# Residue replacements in a minibinder against molecular chaperone Tir

The target is molecular chaperone Tir from Prevotellaceae, or possibly one domain of it.

Target sequence: MDEKKRIYVIFDHSADMLTFSEIKSSCNAEGSCNYFYTIDYSDDYNNKIKANSAIKTASVVLVMVDSNSKYLGGMYDYEIDSALHQEKPIIVVNKNGNRSIDLDNCPICLRNKFALHISNSPDIINAAILVWPLYYDMHKDEEKHSMYLEDSIYKHYNL

Starting binder sequence: MSDDPDSGGRALHALIGIVIDLERARENGDDVDVDEMLEEFRARLTDDQIDEALELAEALYRTATPRLRRVVRQAIRILRRARRER

The two are predicted to dock like this:
């Protein structure tokens, strides 16, 4: 097992596998990250156990949100709830490019939780993976809610 | 700390900016502009936000690659200087 940052990814396997692959390749340029997910996504007890164990080992959880996310249910919702209950730092990536919480598409279980909401930009994702877990650890005992980055950071980097 | 999604993040912004600048400098073969970082920190951060940025930067330093560590160490020195001169 390598010493790289462990990133558990929660996404719609049928709709977002290409987007996941693009993030994985773009956000691992120095070979510093290990992206993983539960391959068999059928909604049964054994897959839930595997997901809980995998999430336990994660340094950060990445949740990909698209237009169908709030309707998915099943393993998608289960894994998000698991990450929340395990108090893992969560980064929410909006496929549509929203830079803040996407109230139309965000899963209900995430809408009032202390998580960072960002657009689907590799530069931002890569930086958030490194920095957000540190910020989360400093602030997780406070009554904090959804966070996002100021538009100025996106504009400064033409993102 | 504010509940407003806009308000709590300037120290977070500062560190995310450092990481993005490092990645782009690496792609271009350039160094990161430390003087620009100092100007940004002084212009945008309150004393409390400087203290938070220092705490985050020190945590990032402990887990960073050698190249990121050099940039973060410079940022820490600059933030400490900005804090002392206030």
């Amino acid at each position: 097992m390598d010493e790289k940052k462990r990133i558990y990814v929660i996404f719609d396997h049928s709709a977002d596998m290409l987007t996941f692959s693009e993030i994985k390749s773009s956000c691992n340029a120095e070979g510093s990250c290990n992206y993983f997910y539960t391959i068999d996504y059928s909604d049964d007890y054994n897959n839930k156990i595997k997901a809980n164990s995998a999430i336990k080992t994660a340094s950060v959880v990445l949740v990909m949100v698209d237009s169908n996310s709030k309707y998915l249910g099943g393993m998608y919702d289960y894994e998000i709830d698991s990450a929340l209950h395990q108090e893992k730092p969560i980064i929410v990536v909006n496929k549509n490019g929203n830079r803040s919480i996407d109230l139309d598409n965000c899963p209900i279980c995430l809408r009032n939780k202390f998580a960072l909401h960002i657009s689907n930009s590799p530069d931002i994702i890569n930086a958030a993976i490194l920095v957000w877990p540190l910020y989360y650890d400093m602030h997780k005992d406070e009554e904090k809610h959804s966070m996002y980055l100021e538009d100025s950071i996106y504009k400064h980097y033409n993102l | 700390m504010s509940d407003d999604p806009d308000s709590g993040g300037r120290a977070l912004h500062a560190l995310i900016g450092i990481v993005i600048d490092l990645e782009r400098a690496r792609e271009n073969g350039d160094d990161v502009d430390v003087d620009e970082m100092l100007e940004e920190f002084r212009a945008r951060l309150t004393d409390d936000q400087i203290d938070e940025a220092l705490e985050l930067a020190e945590a990032l330093y402990r887990t960073a690659t050698p190249r990121l560590r050099r940039v973060v160490r410079q940022a820490i020195r600059i933030l400490r200087r900005a804090r002392r001169e206030r």

All structures here are predicted, and every binding outcome is computed from them rather than measured.

## Candidate 1: Asp6→Pro and Ile20→Gln

Asp6→Pro and Ile20→Gln in the binder: predicted to bind more poorly than the starting design, which remains the running best. Loop position 6 only grazes the target with either residue. In helix 1, Ile20 lies against target Ala127 and Tyr157; glutamine hydrogen-bonds to Tyr157 but gives up Ala127. Binder Leu12 and Leu15 also lose nonpolar contacts, so the new polar bonds may not repay the lost packing.

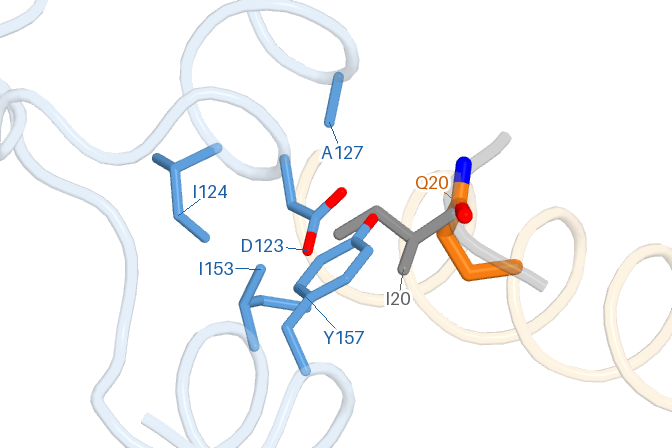
Ile20→Gln, with the old side chain in gray, the new one in orange, and target residues including Ala127 and Tyr157 in blue. The close-ups each come from a single predicted structure, whose polar contacts are dashed; the description keeps to bonds found in a majority of the models.

## Candidate 2: Pro5→Phe and Gly17→Val

With Pro5→Phe and Gly17→Val, the modelled association with the target seems to hold. Phe5 brings the loop into contact with target Glu150. Val17, in helix 1, keeps glycine's backbone hydrogen bond to target Tyr157 and reaches Ile153. Losses may offset these gains: binder Leu12 leaves target Leu149, and binder His13 loses its hydrogen bond to the Glu150 backbone. Neither replacement is kept.

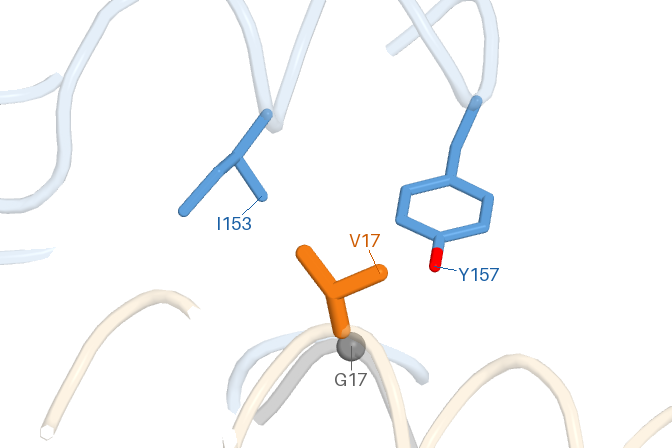
Gly17→Val beside target Ile153 and Tyr157.

## Candidate 3: Glu52→Tyr and Thr65→Lys

Per the model, Glu52→Tyr with Thr65→Lys probably impairs recognition severely, and both are dropped. In helix 3, Glu52 touches target Met138 and hydrogen-bonds to His139. Tyrosine does both and adds Tyr135, while loop residue Lys65 reaches target Ser32. The cost may lie elsewhere, since binder His13 loses its hydrogen bond and binder Arg67 its salt bridge to target Glu30.

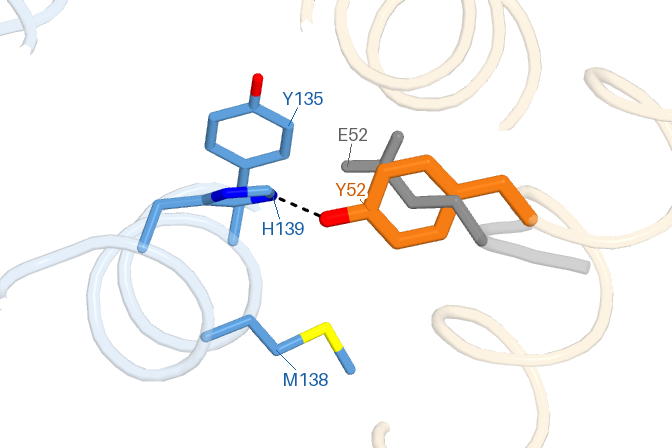
Glu52→Tyr with target Tyr135, Met138 and His139.

## Candidate 4: Pro5→Gly and Leu12→Phe

Pro5→Gly with Leu12→Phe is probably indistinguishable from the running best in predicted binding, and is not kept. Position 5 has no lasting contact either way. Leu12, in helix 1, sits in a hydrophobic patch formed by target Val131, Trp132, Tyr135 and Leu149. The larger phenylalanine fits there and extends to Leu116, without evident benefit.

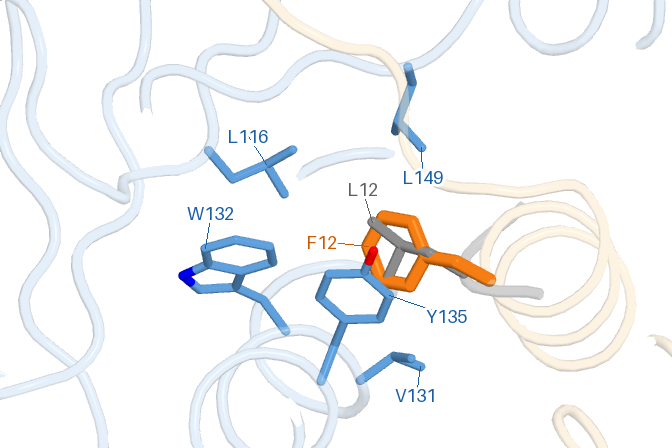
Leu12→Phe among target Leu116, Val131, Trp132, Tyr135 and Leu149.

## Candidate 5: His13→Asn and Pro66→Arg

The variant with His13→Asn and Pro66→Arg behaves as an improved binder in the prediction and becomes the running best. Like histidine, Asn13 in helix 1 touches target Leu149, Glu150 and Ile153 and hydrogen-bonds to the Glu150 backbone. Loop position 66 makes no stable contact before or after. Elsewhere, binder Ile16 gains target Ala128, and binder Glu23 no longer sits close to the like charge of target Glu30. The helix may settle more comfortably, but neither replacement can be credited alone.

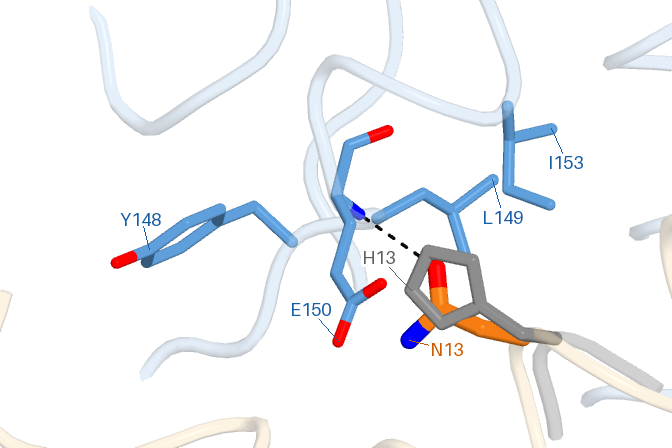
His13→Asn near target Leu149, Glu150 and Ile153.

## Candidate 6: Ile20→Leu and Glu52→Ser

The computed affinity of the variant with Ile20→Leu and Glu52→Ser comes out far behind the running best, so both are discarded. Leu20 keeps isoleucine's partners, target Asp123, Ala127 and Tyr157, although binder Ile16 loses target Ala128. The short Ser52 reaches neither Met138 nor His139 on the target. That lost attachment is a plausible cause, but the altered branching at position 20 could contribute.

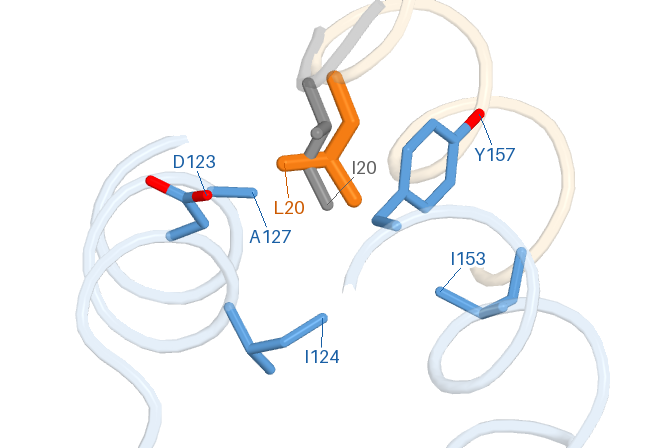
Ile20→Leu with target residues including Asp123, Ala127 and Tyr157.

## Candidate 7: Leu15→Asn and Ala59→Arg

Leu15→Asn and Ala59→Arg in the binder: predicted to bind far more poorly than the running best, which stands. Leu15 in helix 1 and Ala59 in helix 3 rest against target Val131 and Leu134, respectively. After replacement the binder shifts, with Asn15 hydrogen-bonding to target Ser152 and Arg59 meeting target Met138. Binder Asn13 loses its hydrogen bond and much of its packing. Polar groups facing a hydrophobic surface are costly to bury, which may explain the move.

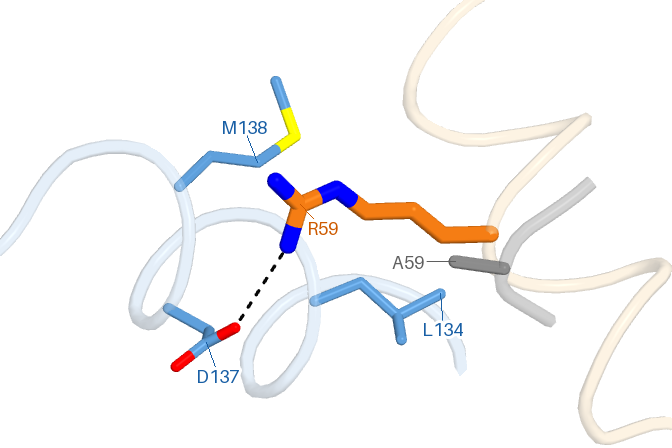
Ala59→Arg beside target Leu134, Asp137 and Met138.

## Candidate 8: Leu56→Ile and Leu68→Met

With Leu56→Ile and Leu68→Met, the modelled association seems to deteriorate, and the pair is set aside. Ile56 in helix 3 retains target Leu134, Tyr135 and Met138, but nearby binder Glu52 slips off Met138. In helix 4, Met68 keeps target Leu130 and loses Glu30. Isoleucine branches closer to the backbone and favors helices less than leucine, so the same neighbors may conceal a poorer fit, though either replacement could be responsible.

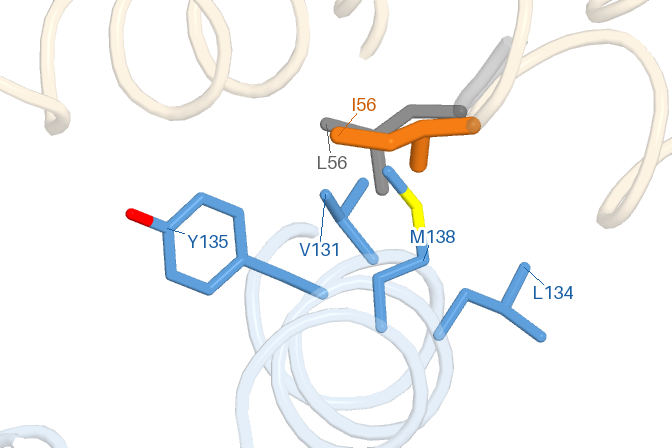
Leu56→Ile with target Val131, Leu134, Tyr135 and Met138.

## Candidate 9: Leu12→Phe and Glu36→Arg

Per the model, Leu12→Phe with Glu36→Arg probably leaves recognition intact, and the running best is unchanged. Phe12 again adds target Leu116, while position 36 in helix 2 has no steady partner with either charge. Binder Ile16 loses target Ala128 and binder Glu52 loses target Met138, perhaps cancelling whatever the ring gains.

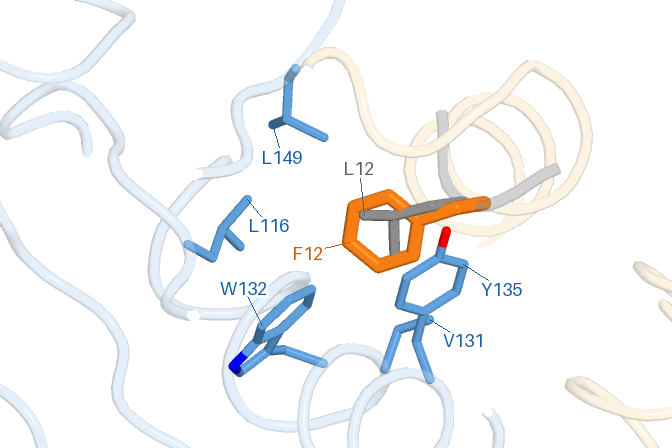
Leu12→Phe with target residues including Leu116, Trp132 and Tyr135.

## Candidate 10: Glu23→Leu and Arg44→Lys

Glu23→Leu with Arg44→Lys is expected to bind about as tightly as the running best, and is not adopted. Glu23 in helix 1 only brushes target Ala29, whereas leucine settles against Asn126. In helix 2, Lys44 keeps arginine's charge but not its salt bridge to target Glu150. Either that bridge matters little or new packing makes up for it.

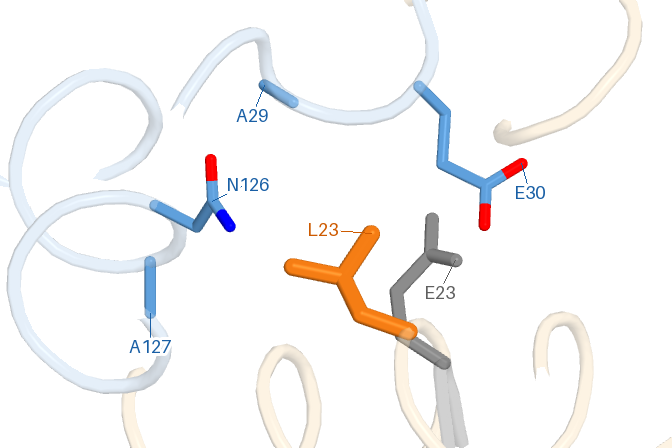
Glu23→Leu near target Ala29, Glu30, Asn126 and Ala127.

## Candidate 11: Leu15→Ser and Arg44→Gln

The variant with Leu15→Ser and Arg44→Gln behaves as a badly compromised binder in the prediction and is dropped. Ser15 still touches target Val131, but offers much less nonpolar surface than leucine. Gln44 loses the salt bridge to target Glu150. Because candidate 10 tolerates losing that bridge, suspicion falls mainly on position 15, although the pair does not prove it.

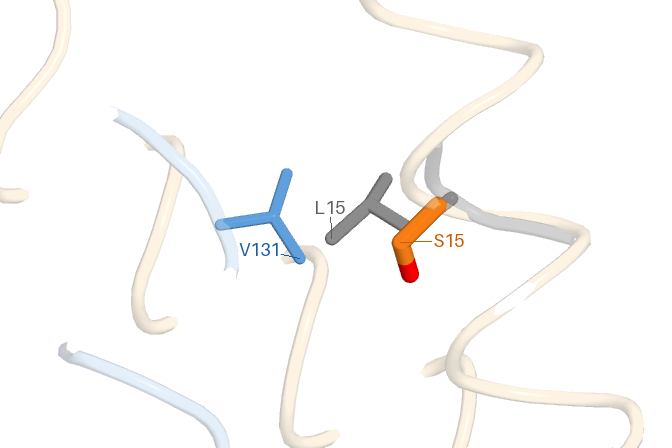
Leu15→Ser beside target Val131.

## Candidate 12: Met1→Phe and Arg67→Gly

The computed affinity of the variant with Met1→Phe and Arg67→Gly comes out even with the running best, and neither is retained. The binder's first residue loses its contact with target Tyr148. In helix 4, Arg67 by now only skims target residues Asn28 to Gly31, and glycine makes no lasting contact. These peripheral interactions appear dispensable.

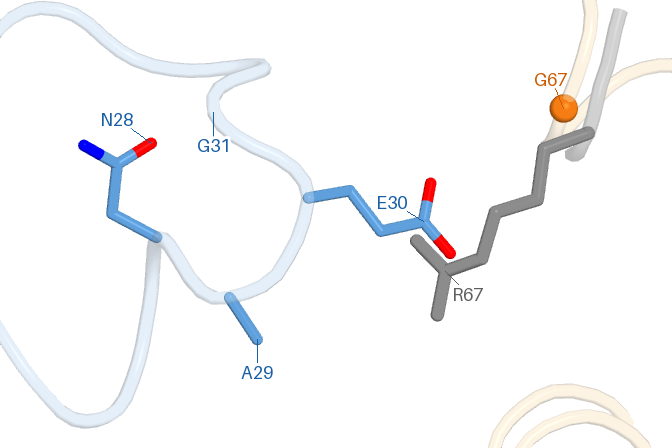
Arg67→Gly near target Asn28, Ala29, Glu30 and Gly31.

## Candidate 13: Glu55→Leu and Leu56→Met

Glu55→Leu and Leu56→Met in the binder: predicted to be on par with the running best, and not carried forward. Both helix 3 positions keep their target partners, Met138 for Leu55 and Leu134, Tyr135 and Met138 for Met56. Binder Ala59 loses touch with Leu134. Flexible methionine seems to adapt to this patch, and the more hydrophobic residue at 55 brings no visible gain.

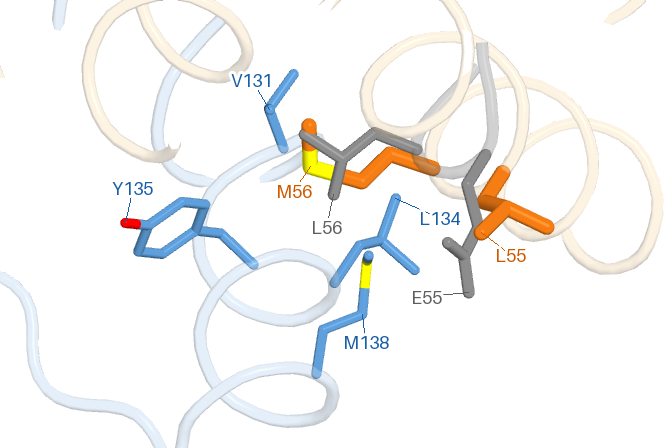
Glu55→Leu and Leu56→Met with target Val131, Leu134, Tyr135 and Met138.

## Candidate 14: Asn13→Leu and Arg24→Lys

With Asn13→Leu and Arg24→Lys, the modelled association seems to deteriorate sharply, so the running best stays. Leu13 keeps asparagine's neighbors, but its side chain cannot hydrogen-bond to the backbone of target Glu150. Further along helix 1, Lys24 preserves the salt bridge to target Asp123 but loses arginine's contact with Tyr157. Binder Ile16 and Val19 also lose packing, suggesting that the two changes together loosen the stretch between them.

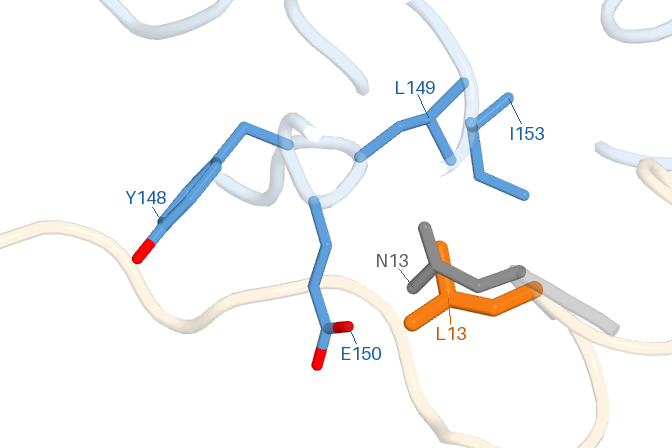
Asn13→Leu beside target Tyr148, Leu149, Glu150 and Ile153.

## Candidate 15: Val19→Gln and Thr63→Ile

Per the model, Val19→Gln with Thr63→Ile probably enhances recognition, and both join the running best. Gln19 in helix 1 keeps valine's contact with target Ala127 and extends to Leu130. In helix 3, Thr63 has no steady partner, whereas isoleucine lies against target Leu130 and Leu134. Covering these leucines plausibly outweighs the contacts lost by binder Ile20 and Leu68, though the share due to each replacement is unknown.

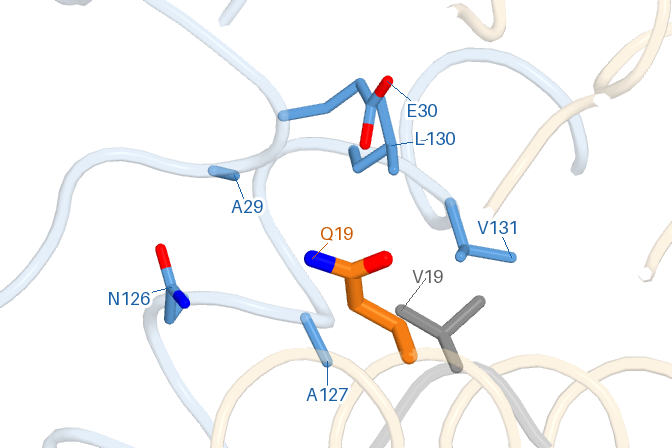
Val19→Gln with target residues including Ala127, Leu130 and Val131.

## Candidate 16: Leu12→Phe and Gly17→Phe

Leu12→Phe with Gly17→Phe is expected to bind more tightly than the running best, and takes its place. Phe12 adds target Leu116 as before. Phe17 keeps the backbone hydrogen bond to target Tyr157 and lays its ring against Ile153, His156 and Tyr157. Binder Ile16 trades target Ala128 for Ile153. Since both earlier pairs containing Phe12 come out even, Phe17 is the likelier contributor, perhaps because it covers surface that valine does not reach. The rings may also act together.

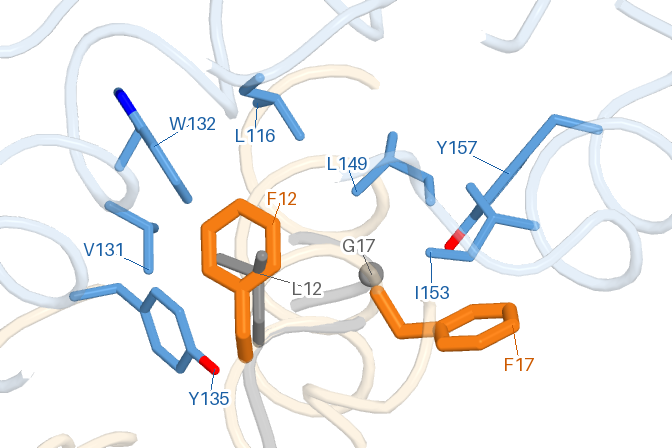
Leu12→Phe and Gly17→Phe with target residues including Leu116, Trp132, Ile153 and Tyr157.

## Candidate 17: Glu52→Tyr and Ile63→Asn

The variant with Glu52→Tyr and Ile63→Asn behaves as a much poorer binder in the prediction and is not kept. Tyr52 retains the hydrogen bond to target His139 and adds Tyr135 and Met138. Polar Asn63 leaves target Leu130 and scarcely reaches Leu134, while binder Phe17 and Gln19 also lose packing. Uncovering the leucines is a reasonable explanation, but Tyr52 also appears in candidate 3 and may carry its own penalty.

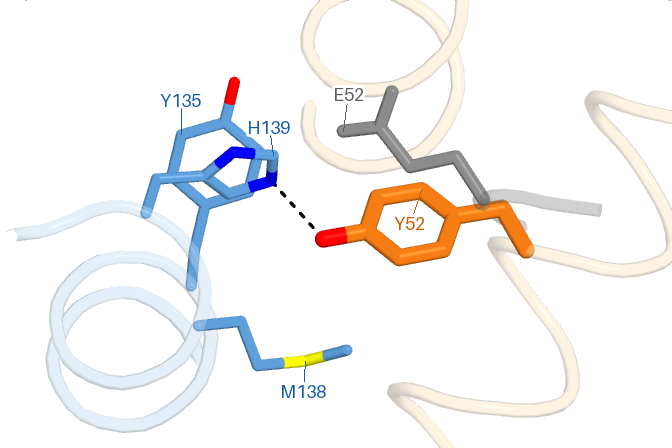
Glu52→Tyr beside target Tyr135, Met138 and His139.

## The overall best design

Candidate 16 is the overall best, with a confidently modelled interface and far better predicted binding than the start. It carries Leu12→Phe, His13→Asn, Gly17→Phe, Val19→Gln, Thr63→Ile and Pro66→Arg.

Final binder sequence: MSDDPDSGGRAFNALIFIQIDLERARENGDDVDVDEMLEEFRARLTDDQIDEALELAEALYRIATRRLRRVVRQAIRILRRARRER

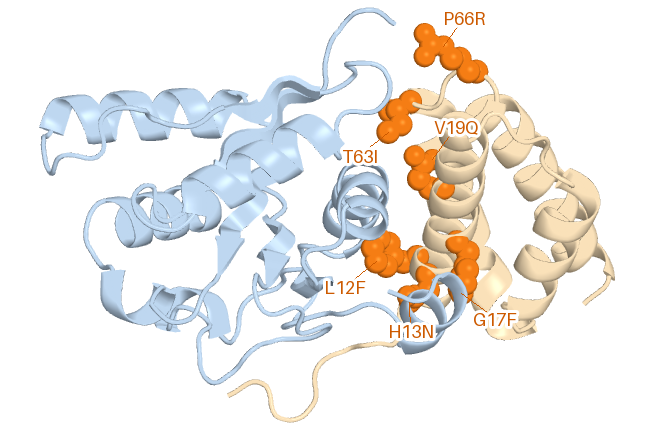
The final complex, with the target in pale blue, the binder in pale orange and the side chains that differ from the start as orange spheres.

## What this target wants from a binder

The predictions favor a largely hydrophobic face on binder helix 1. Leucine or phenylalanine at 12 suits the patch around target Trp132, Ile16 covers target Val131 and Leu149, and Phe17 and Ile20 meet target Tyr157. Polar residues complete this face: Asn13 bonds to the backbone of target Glu150, Gln19 reaches target Leu130, and Arg24 engages both Asp123 and Tyr157 on the target.

On helix 3, they favor nonpolar coverage of target Leu130, Leu134 and Met138, with leucine or methionine at binder position 56, a small alanine at 59 and isoleucine at 63. Binder Glu52, which bonds to target His139, looks worth keeping, since every pair that replaces it fares far worse.

The predictions disfavor pairs that put a polar residue at binder position 15 or 20, arginine at 59 or asparagine at 63, or that put leucine at 13. Even swaps between leucine and isoleucine at 20 and 56 accompany losses, whereas positions 1, 5, 23, 36 and 67 appear tolerant. Because every candidate changes two residues, these preferences remain inferences, and added contacts alone do not ensure better predicted binding.